Reshaping an antibody against a putative monooxygenase

A tyrosine on a strand near the target's C terminus touches both chains of our starting antibody Fv, with a phenylalanine and two aspartates just beyond it. The target is a putative monooxygenase from Roseisalinus antarcticus.

Target sequence: MEQPVEQRLVAKITAVPGKEAELGQMLTRLVTDTRSEEGCLRYDLYQDPDDAGTWIFVENWASYEIWQKHVNGPGFQAFKKAIVGIAATGPYKFDDFA

Starting antibody: VH: QVQLVQSGAEVKETGESLNISCKVSGNGSTHYWVSWVRQMPGNGLEWMGRIHLYESVTNYRPSFQGHVTISADKSTSTAYLQWRSLKASDTAMYYCARSLRIYIFDDDVINTLGIWGQGTMVTVSS VL: EIVMTQSPLTLPVTPGAPASISCRSSQSLQLSNGDNALDWYLQKPGQSPQLLIYLASQRASGVPDRFSGSGSGTDFTLKISRVEAEDVGVYYCMQNYHGYDFGQGTRLEIK

Every structure and outcome here is a computed prediction, untested by experiment. Antibody residues are marked VH or VL and numbered sequentially along each chain; unmarked residues belong to the target. Each variant is built on, and compared with, the best design so far: the incumbent.

1. VH Leu100→Gln changes a CDR-H3 residue that only grazes the target's Asp96 and Ala98. Is its effect on affinity enhancing, neutral or detrimental? Prediction: enhancing, and the change stays. The glutamine rests against Asp96, while VH Ile115 loses contact with Ala98. A polar amide probably suits this acidic neighbour better than a hydrocarbon does.

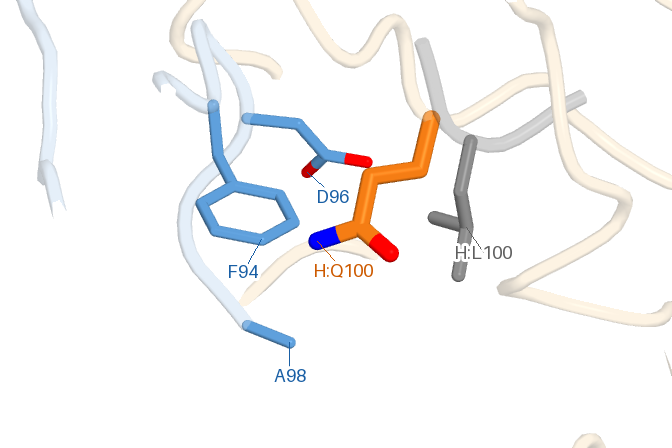
VH Leu100→Gln, with the old side chain gray, the new one orange, and target Phe94, Asp96 and Ala98 blue. Dashes in these pictures mark polar contacts in a single prediction; the text follows the consensus of the predictions, so the two can differ.

2. In VH Ser29→Asn/Gln100→Leu/Leu113→Phe, the outgoing CDR-H1 serine hydrogen-bonds to the Asp95 backbone, the glutamine touches Asp96, and the CDR-H3 leucine has no stable target contact. Does this make the antibody less effective at binding? Prediction: yes, less effective, so the incumbent stands. The asparagine meets Gln7 and bonds to the Arg8 backbone, the restored leucine makes only glancing contact, and the phenylalanine finds no partner. Losing two polar contacts may outweigh gains elsewhere, including a salt bridge from VH Arg101 to Asp95.

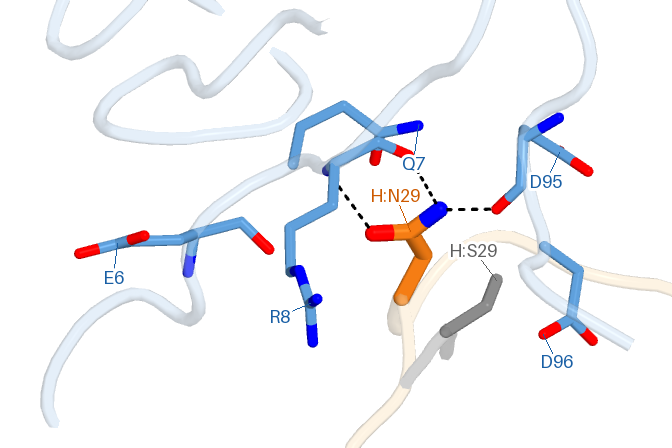
VH Ser29→Asn beside target Gln7, Arg8 and Asp95.

3. VL Tyr54→Ile replaces a framework ring lying against Phe94. Is this variant going to bind worse? Prediction: yes, worse, and it is dropped. Isoleucine still reaches Phe94, but VH Tyr103 loses its hydrogen bond to Asp95, suggesting an indirect cost through CDR-H3.

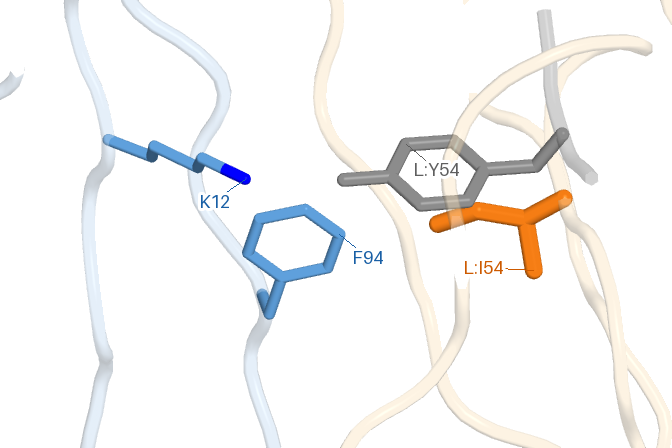
VL Tyr54→Ile with target Lys12 and Phe94.

4. VL Leu55→Phe enlarges a CDR-L2 side chain that sits against Tyr92. Is it expected to enhance or reduce affinity? Prediction: reduce it, so leucine stays. Phenylalanine keeps the Tyr92 contact, and VH Arg101 gains a salt bridge to Asp95. These contacts do not explain the decline.

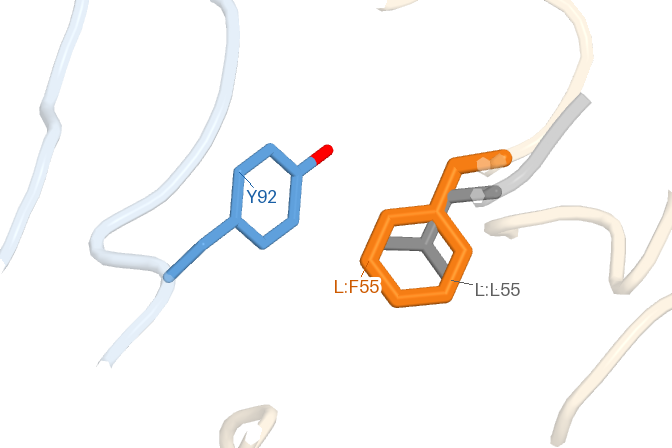
VL Leu55→Phe next to target Tyr92.

5. VH Gly28→Pro/Tyr103→Arg comes with VL Tyr54→Arg. The CDR-H1 glycine brushes Arg8, and the VL tyrosine touches Phe94. VH Tyr103, in CDR-H3, nestles among Leu9, Trp67, Lys93 and Asp95, pairing backbones with Lys93 and hydrogen-bonding to Asp95. Should this count as a gain-of-binding variant? Prediction: no, it loses heavily and is discarded. No reliable bound structure emerges. Putting charges in two aromatic packing sites is a plausible cause, though the proline could contribute.

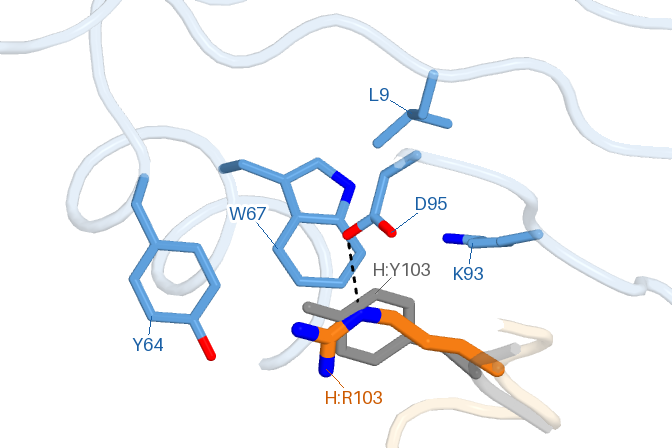
VH Tyr103→Arg among target Leu9, Trp67, Lys93 and Asp95.

6. VH Gly28→Arg/Arg98→Met/Ile102→Glu alters the glycine near Arg8 and two CDR-H3 residues: an arginine salt-bridged to Asp96 and an isoleucine against Phe94. Is the effect on affinity enhancing, neutral or detrimental? Prediction: strongly detrimental, and the incumbent holds. The antibody cannot be placed with confidence. Removing a salt bridge and setting a carboxylate beside a hydrophobic ring could both hurt.

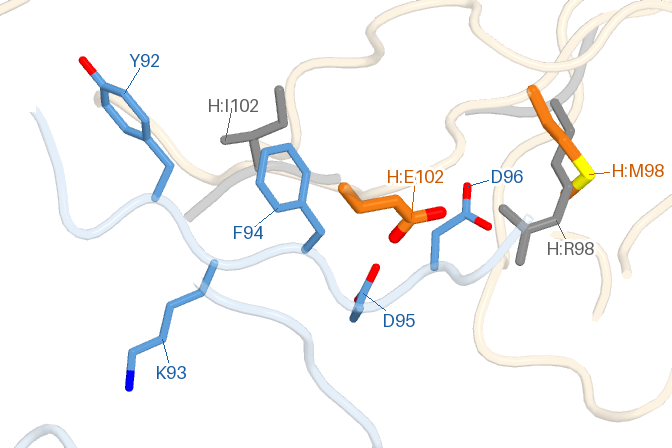
VH Arg98→Met/Ile102→Glu overlaid on the earlier pose, near target Phe94, Asp95 and Asp96.

7. VH Ile102→Leu/Asp106→Glu accompanies VL Tyr54→Asn. The isoleucine and tyrosine both contact Phe94, while the CDR-H3 aspartate skims Lys80. Does this leave the antibody less effective at binding? Prediction: yes, far less, and nothing is kept. The binding geometry is uncertain. Disturbing two partners of Phe94 at once may be responsible, but no single change can be blamed.

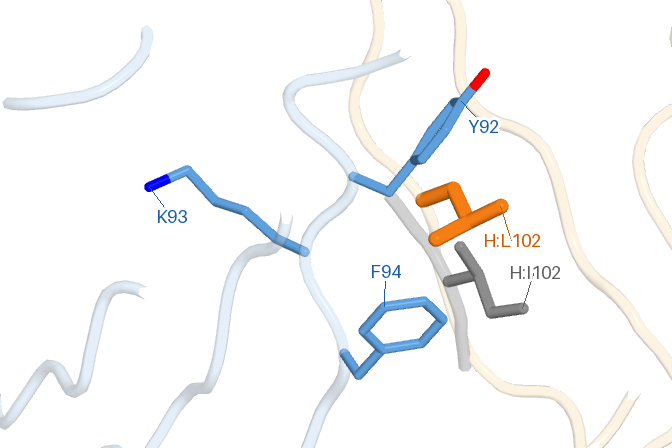
VH Ile102→Leu alongside target Tyr92, Lys93 and Phe94.

8. VH Thr30→Asn/Tyr54→Arg/Ile102→Pro replaces a CDR-H1 threonine just reaching Val5, a CDR-H2 tyrosine without a lasting contact, and the isoleucine on Phe94. Will this variant bind worse? Prediction: yes, much worse, so it is set aside. There is no dependable complex to inspect. Proline may distort CDR-H3 beside its backbone pairing with Lys93, although the other changes could matter too.

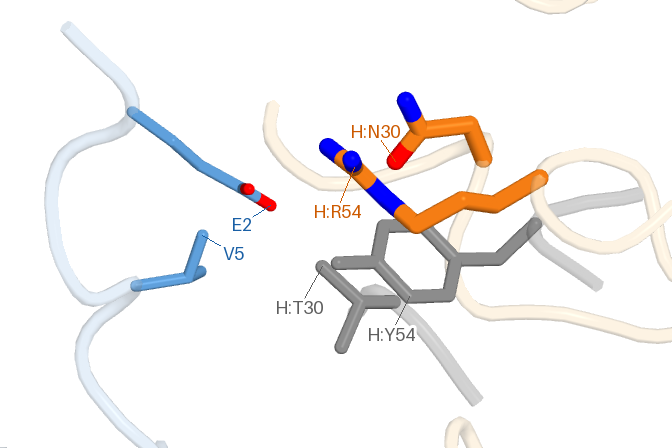
VH Thr30→Asn/Tyr54→Arg overlaid on the earlier pose, with target Glu2 and Val5.

9. In VH Ser29→Tyr/Arg101→Asn/Ile104→Leu, the old serine bonds to the Asp95 backbone. In CDR-H3, the arginine lightly touches Lys93, Phe94 and Asp95, and the isoleucine leans on Tyr92. Should we expect enhanced or reduced affinity? Prediction: greatly enhanced, making this the incumbent. The tyrosine lies across Val5, Gln7 and Asp95, hydrogen-bonding to the latter two. The asparagine engages Asp95 through backbone and side chain, and leucine keeps the Tyr92 contact. Lys80 gains a backbone hydrogen bond with VH Phe105 and a salt bridge with VH Asp107, while VL Gln58 leaves Tyr92. The network around Asp95 probably helps, but this variant cannot apportion the credit.

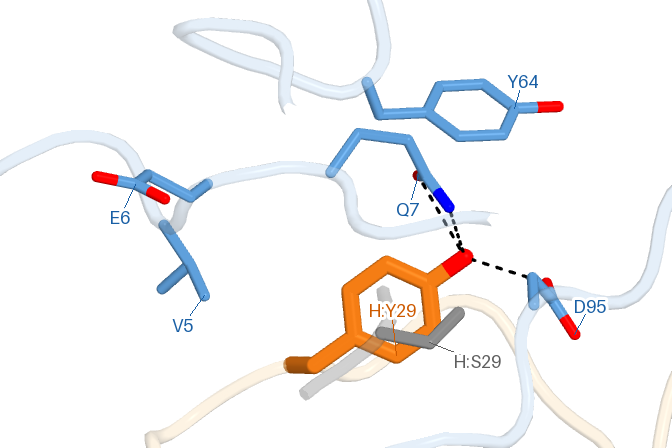
VH Ser29→Tyr near target Val5, Gln7 and Asp95, with the earlier antibody overlaid on the new pose.

10. VH Tyr29→Asn exchanges the ring spanning Val5, Gln7 and Asp95 for a small amide. Is this a gain-of-binding variant? Prediction: no, it loses binding, and tyrosine remains. Asparagine touches Gln7 and bonds to the Arg8 backbone, while VH Thr30 picks up Val5. The shorter side chain seems unable to bridge Gln7 and Asp95.

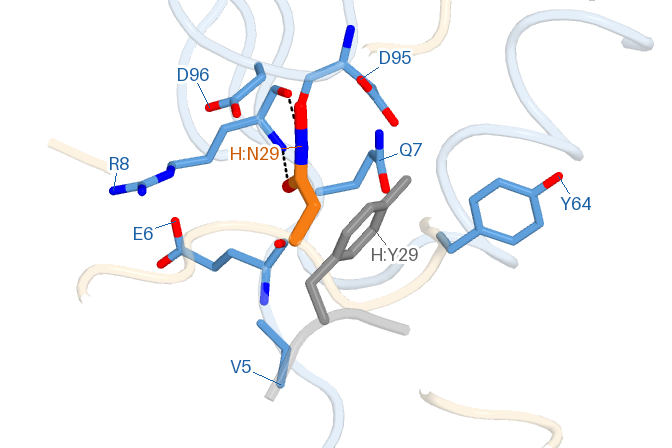
VH Tyr29→Asn with target Val5, Gln7, Arg8 and Asp95.

11. VH Gly114→Arg adds a long side chain at a CDR-H3 position with no consistent target contact. How should its effect on affinity be classified? Prediction: enhancing, and it carries forward. Arginine reaches Phe97, while VH Gln100 gains contact with Phe94 and a hydrogen bond to the Asp95 backbone. Arginine stacks well on aromatic rings, though the benefit may also come from resettling the loop.

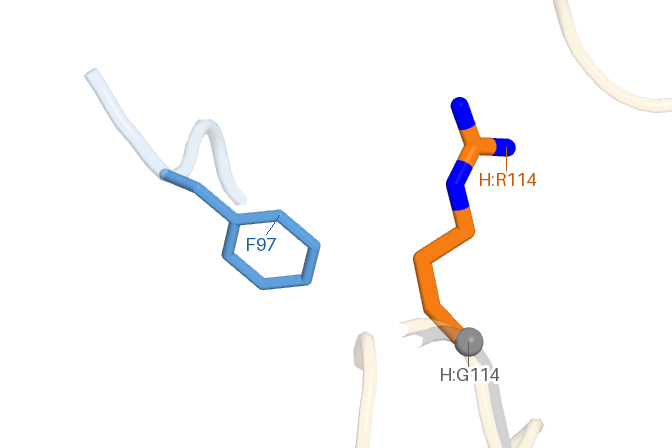
VH Gly114→Arg beside target Phe97.

12. VL Tyr54→Ile again replaces the framework tyrosine against Phe94. Does it make the present incumbent less effective at binding? Prediction: no, more effective, and it is adopted. Isoleucine maintains the Phe94 contact and, unlike in variant 3, nothing is lost elsewhere. The contacts show no clear source for the gain, but the intervening VH changes apparently alter which side chain fits.

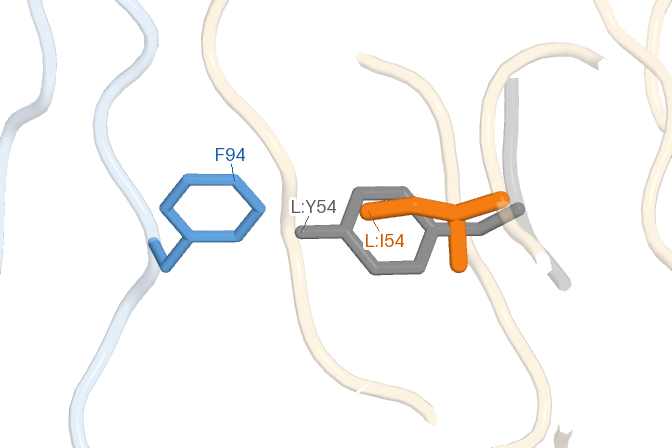
VL Tyr54→Ile next to target Phe94.

13. VH Asn101→Asp puts an acid in place of the amide hydrogen-bonded to Asp95. Is this variant going to bind worse? Prediction: yes, far worse, so asparagine stays. The backbone bonds survive, but two negative charges now sit close together. VH Tyr29 lets go of Asp95, and VH Tyr54 loses a hydrogen bond to Glu65. Since side-chain size hardly changes, repulsion is the likely cause.

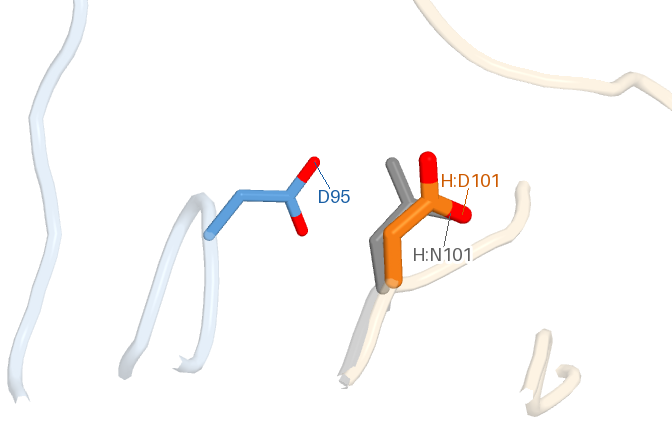
VH Asn101→Asp with target Asp95.

14. VL Leu55→Val shortens a side chain resting on Tyr92. Is it expected to raise or lower affinity? Prediction: lower it, leaving the incumbent in place. Valine still touches Tyr92, now joined by VH Ile102 and VL Gln58. However, VH Tyr54 loses its bond to Glu65, and VH Phe105 leaves Gly90. Closing around a smaller residue may shift the antibody at the expense of other contacts.

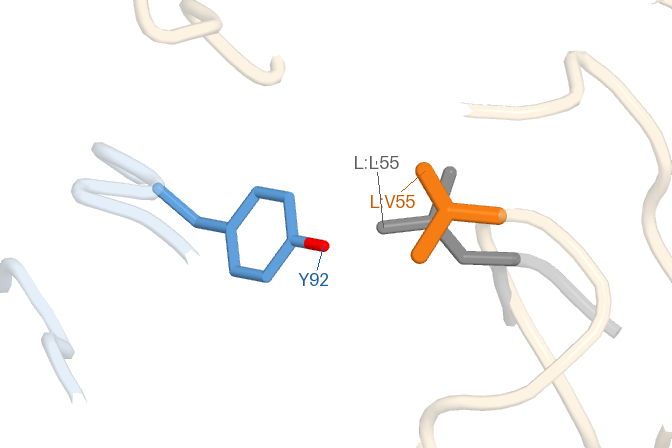
VL Leu55→Val beside target Tyr92.

15. VH Leu104→Ile restores the starting residue where leucine meets Tyr92. Should this be considered a gain-of-binding variant? Prediction: no, it loses binding, and leucine is retained. Isoleucine also contacts Tyr92, but neighbouring VH Phe105 comes away from Ile83 and Gly90. Branching nearer the backbone may displace that ring, which suggests the leucine contributes to the gain in variant 9.

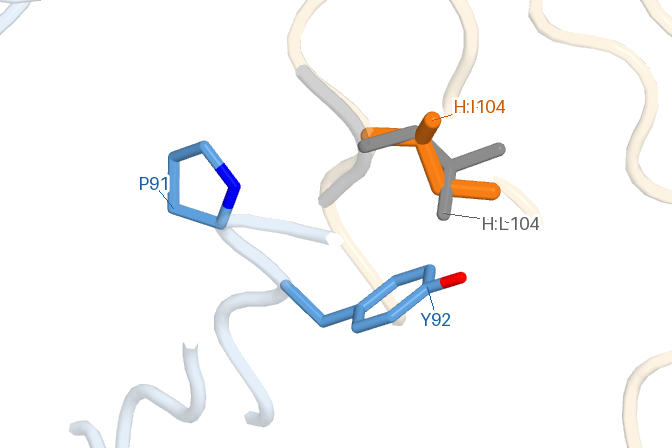
VH Leu104→Ile with target Pro91 and Tyr92.

The best design overall is variant 12, predicted to bind far better than the start. It carries VH Ser29→Tyr/Leu100→Gln/Arg101→Asn/Ile104→Leu/Gly114→Arg and VL Tyr54→Ile.

Final antibody: VH: QVQLVQSGAEVKETGESLNISCKVSGNGYTHYWVSWVRQMPGNGLEWMGRIHLYESVTNYRPSFQGHVTISADKSTSTAYLQWRSLKASDTAMYYCARSQNIYLFDDDVINTLRIWGQGTMVTVSS VL: EIVMTQSPLTLPVTPGAPASISCRSSQSLQLSNGDNALDWYLQKPGQSPQLLIILASQRASGVPDRFSGSGSGTDFTLKISRVEAEDVGVYYCMQNYHGYDFGQGTRLEIK

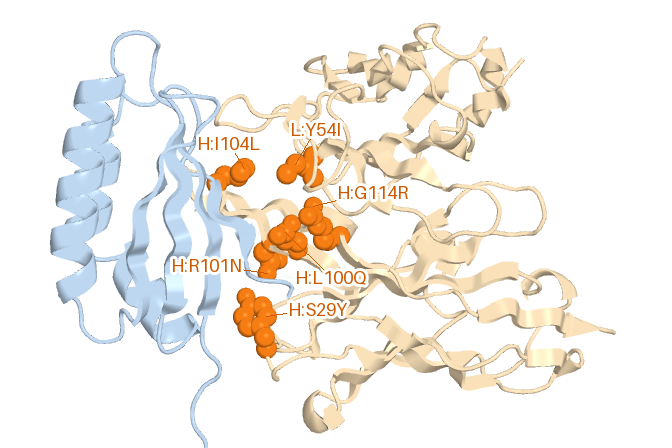
The final complex, with the target pale blue, the antibody pale orange, and side chains that differ from the start as orange spheres.

What does this target want? The predictions favor a CDR-H3 that pairs backbones with Lys93 and Asp95, through VH Tyr103 and VH Asn101. Around Asp95 they favor neutral hydrogen-bonding side chains: amides at VH 100 and 101, and a tyrosine at VH 29 long enough to reach Gln7 as well.

The target's rings are best matched by aliphatic side chains of particular shapes. Tyr92 takes leucines at VH 104 and VL 55, plus a hydrogen bond with VL Asp35. Phe94 takes isoleucine at VH 102 and, with the VH changes in place, at VL 54. On the nearby helix, VH Phe105 covers Lys80 and Ile83 and VH Asp107 pairs with Lys80, though neither position is varied here. Arginine is favored at VH 114, even though its Phe97 contact is not evident in the final model.

The predictions argue against an acid at VH 101, asparagine at VH 29, and swapping the Tyr92 leucines merely because another side chain is also hydrophobic. Charges or proline in place of VH Ile102, VH Tyr103 or the VL 54 side chain look risky too, although that evidence comes only from combined changes.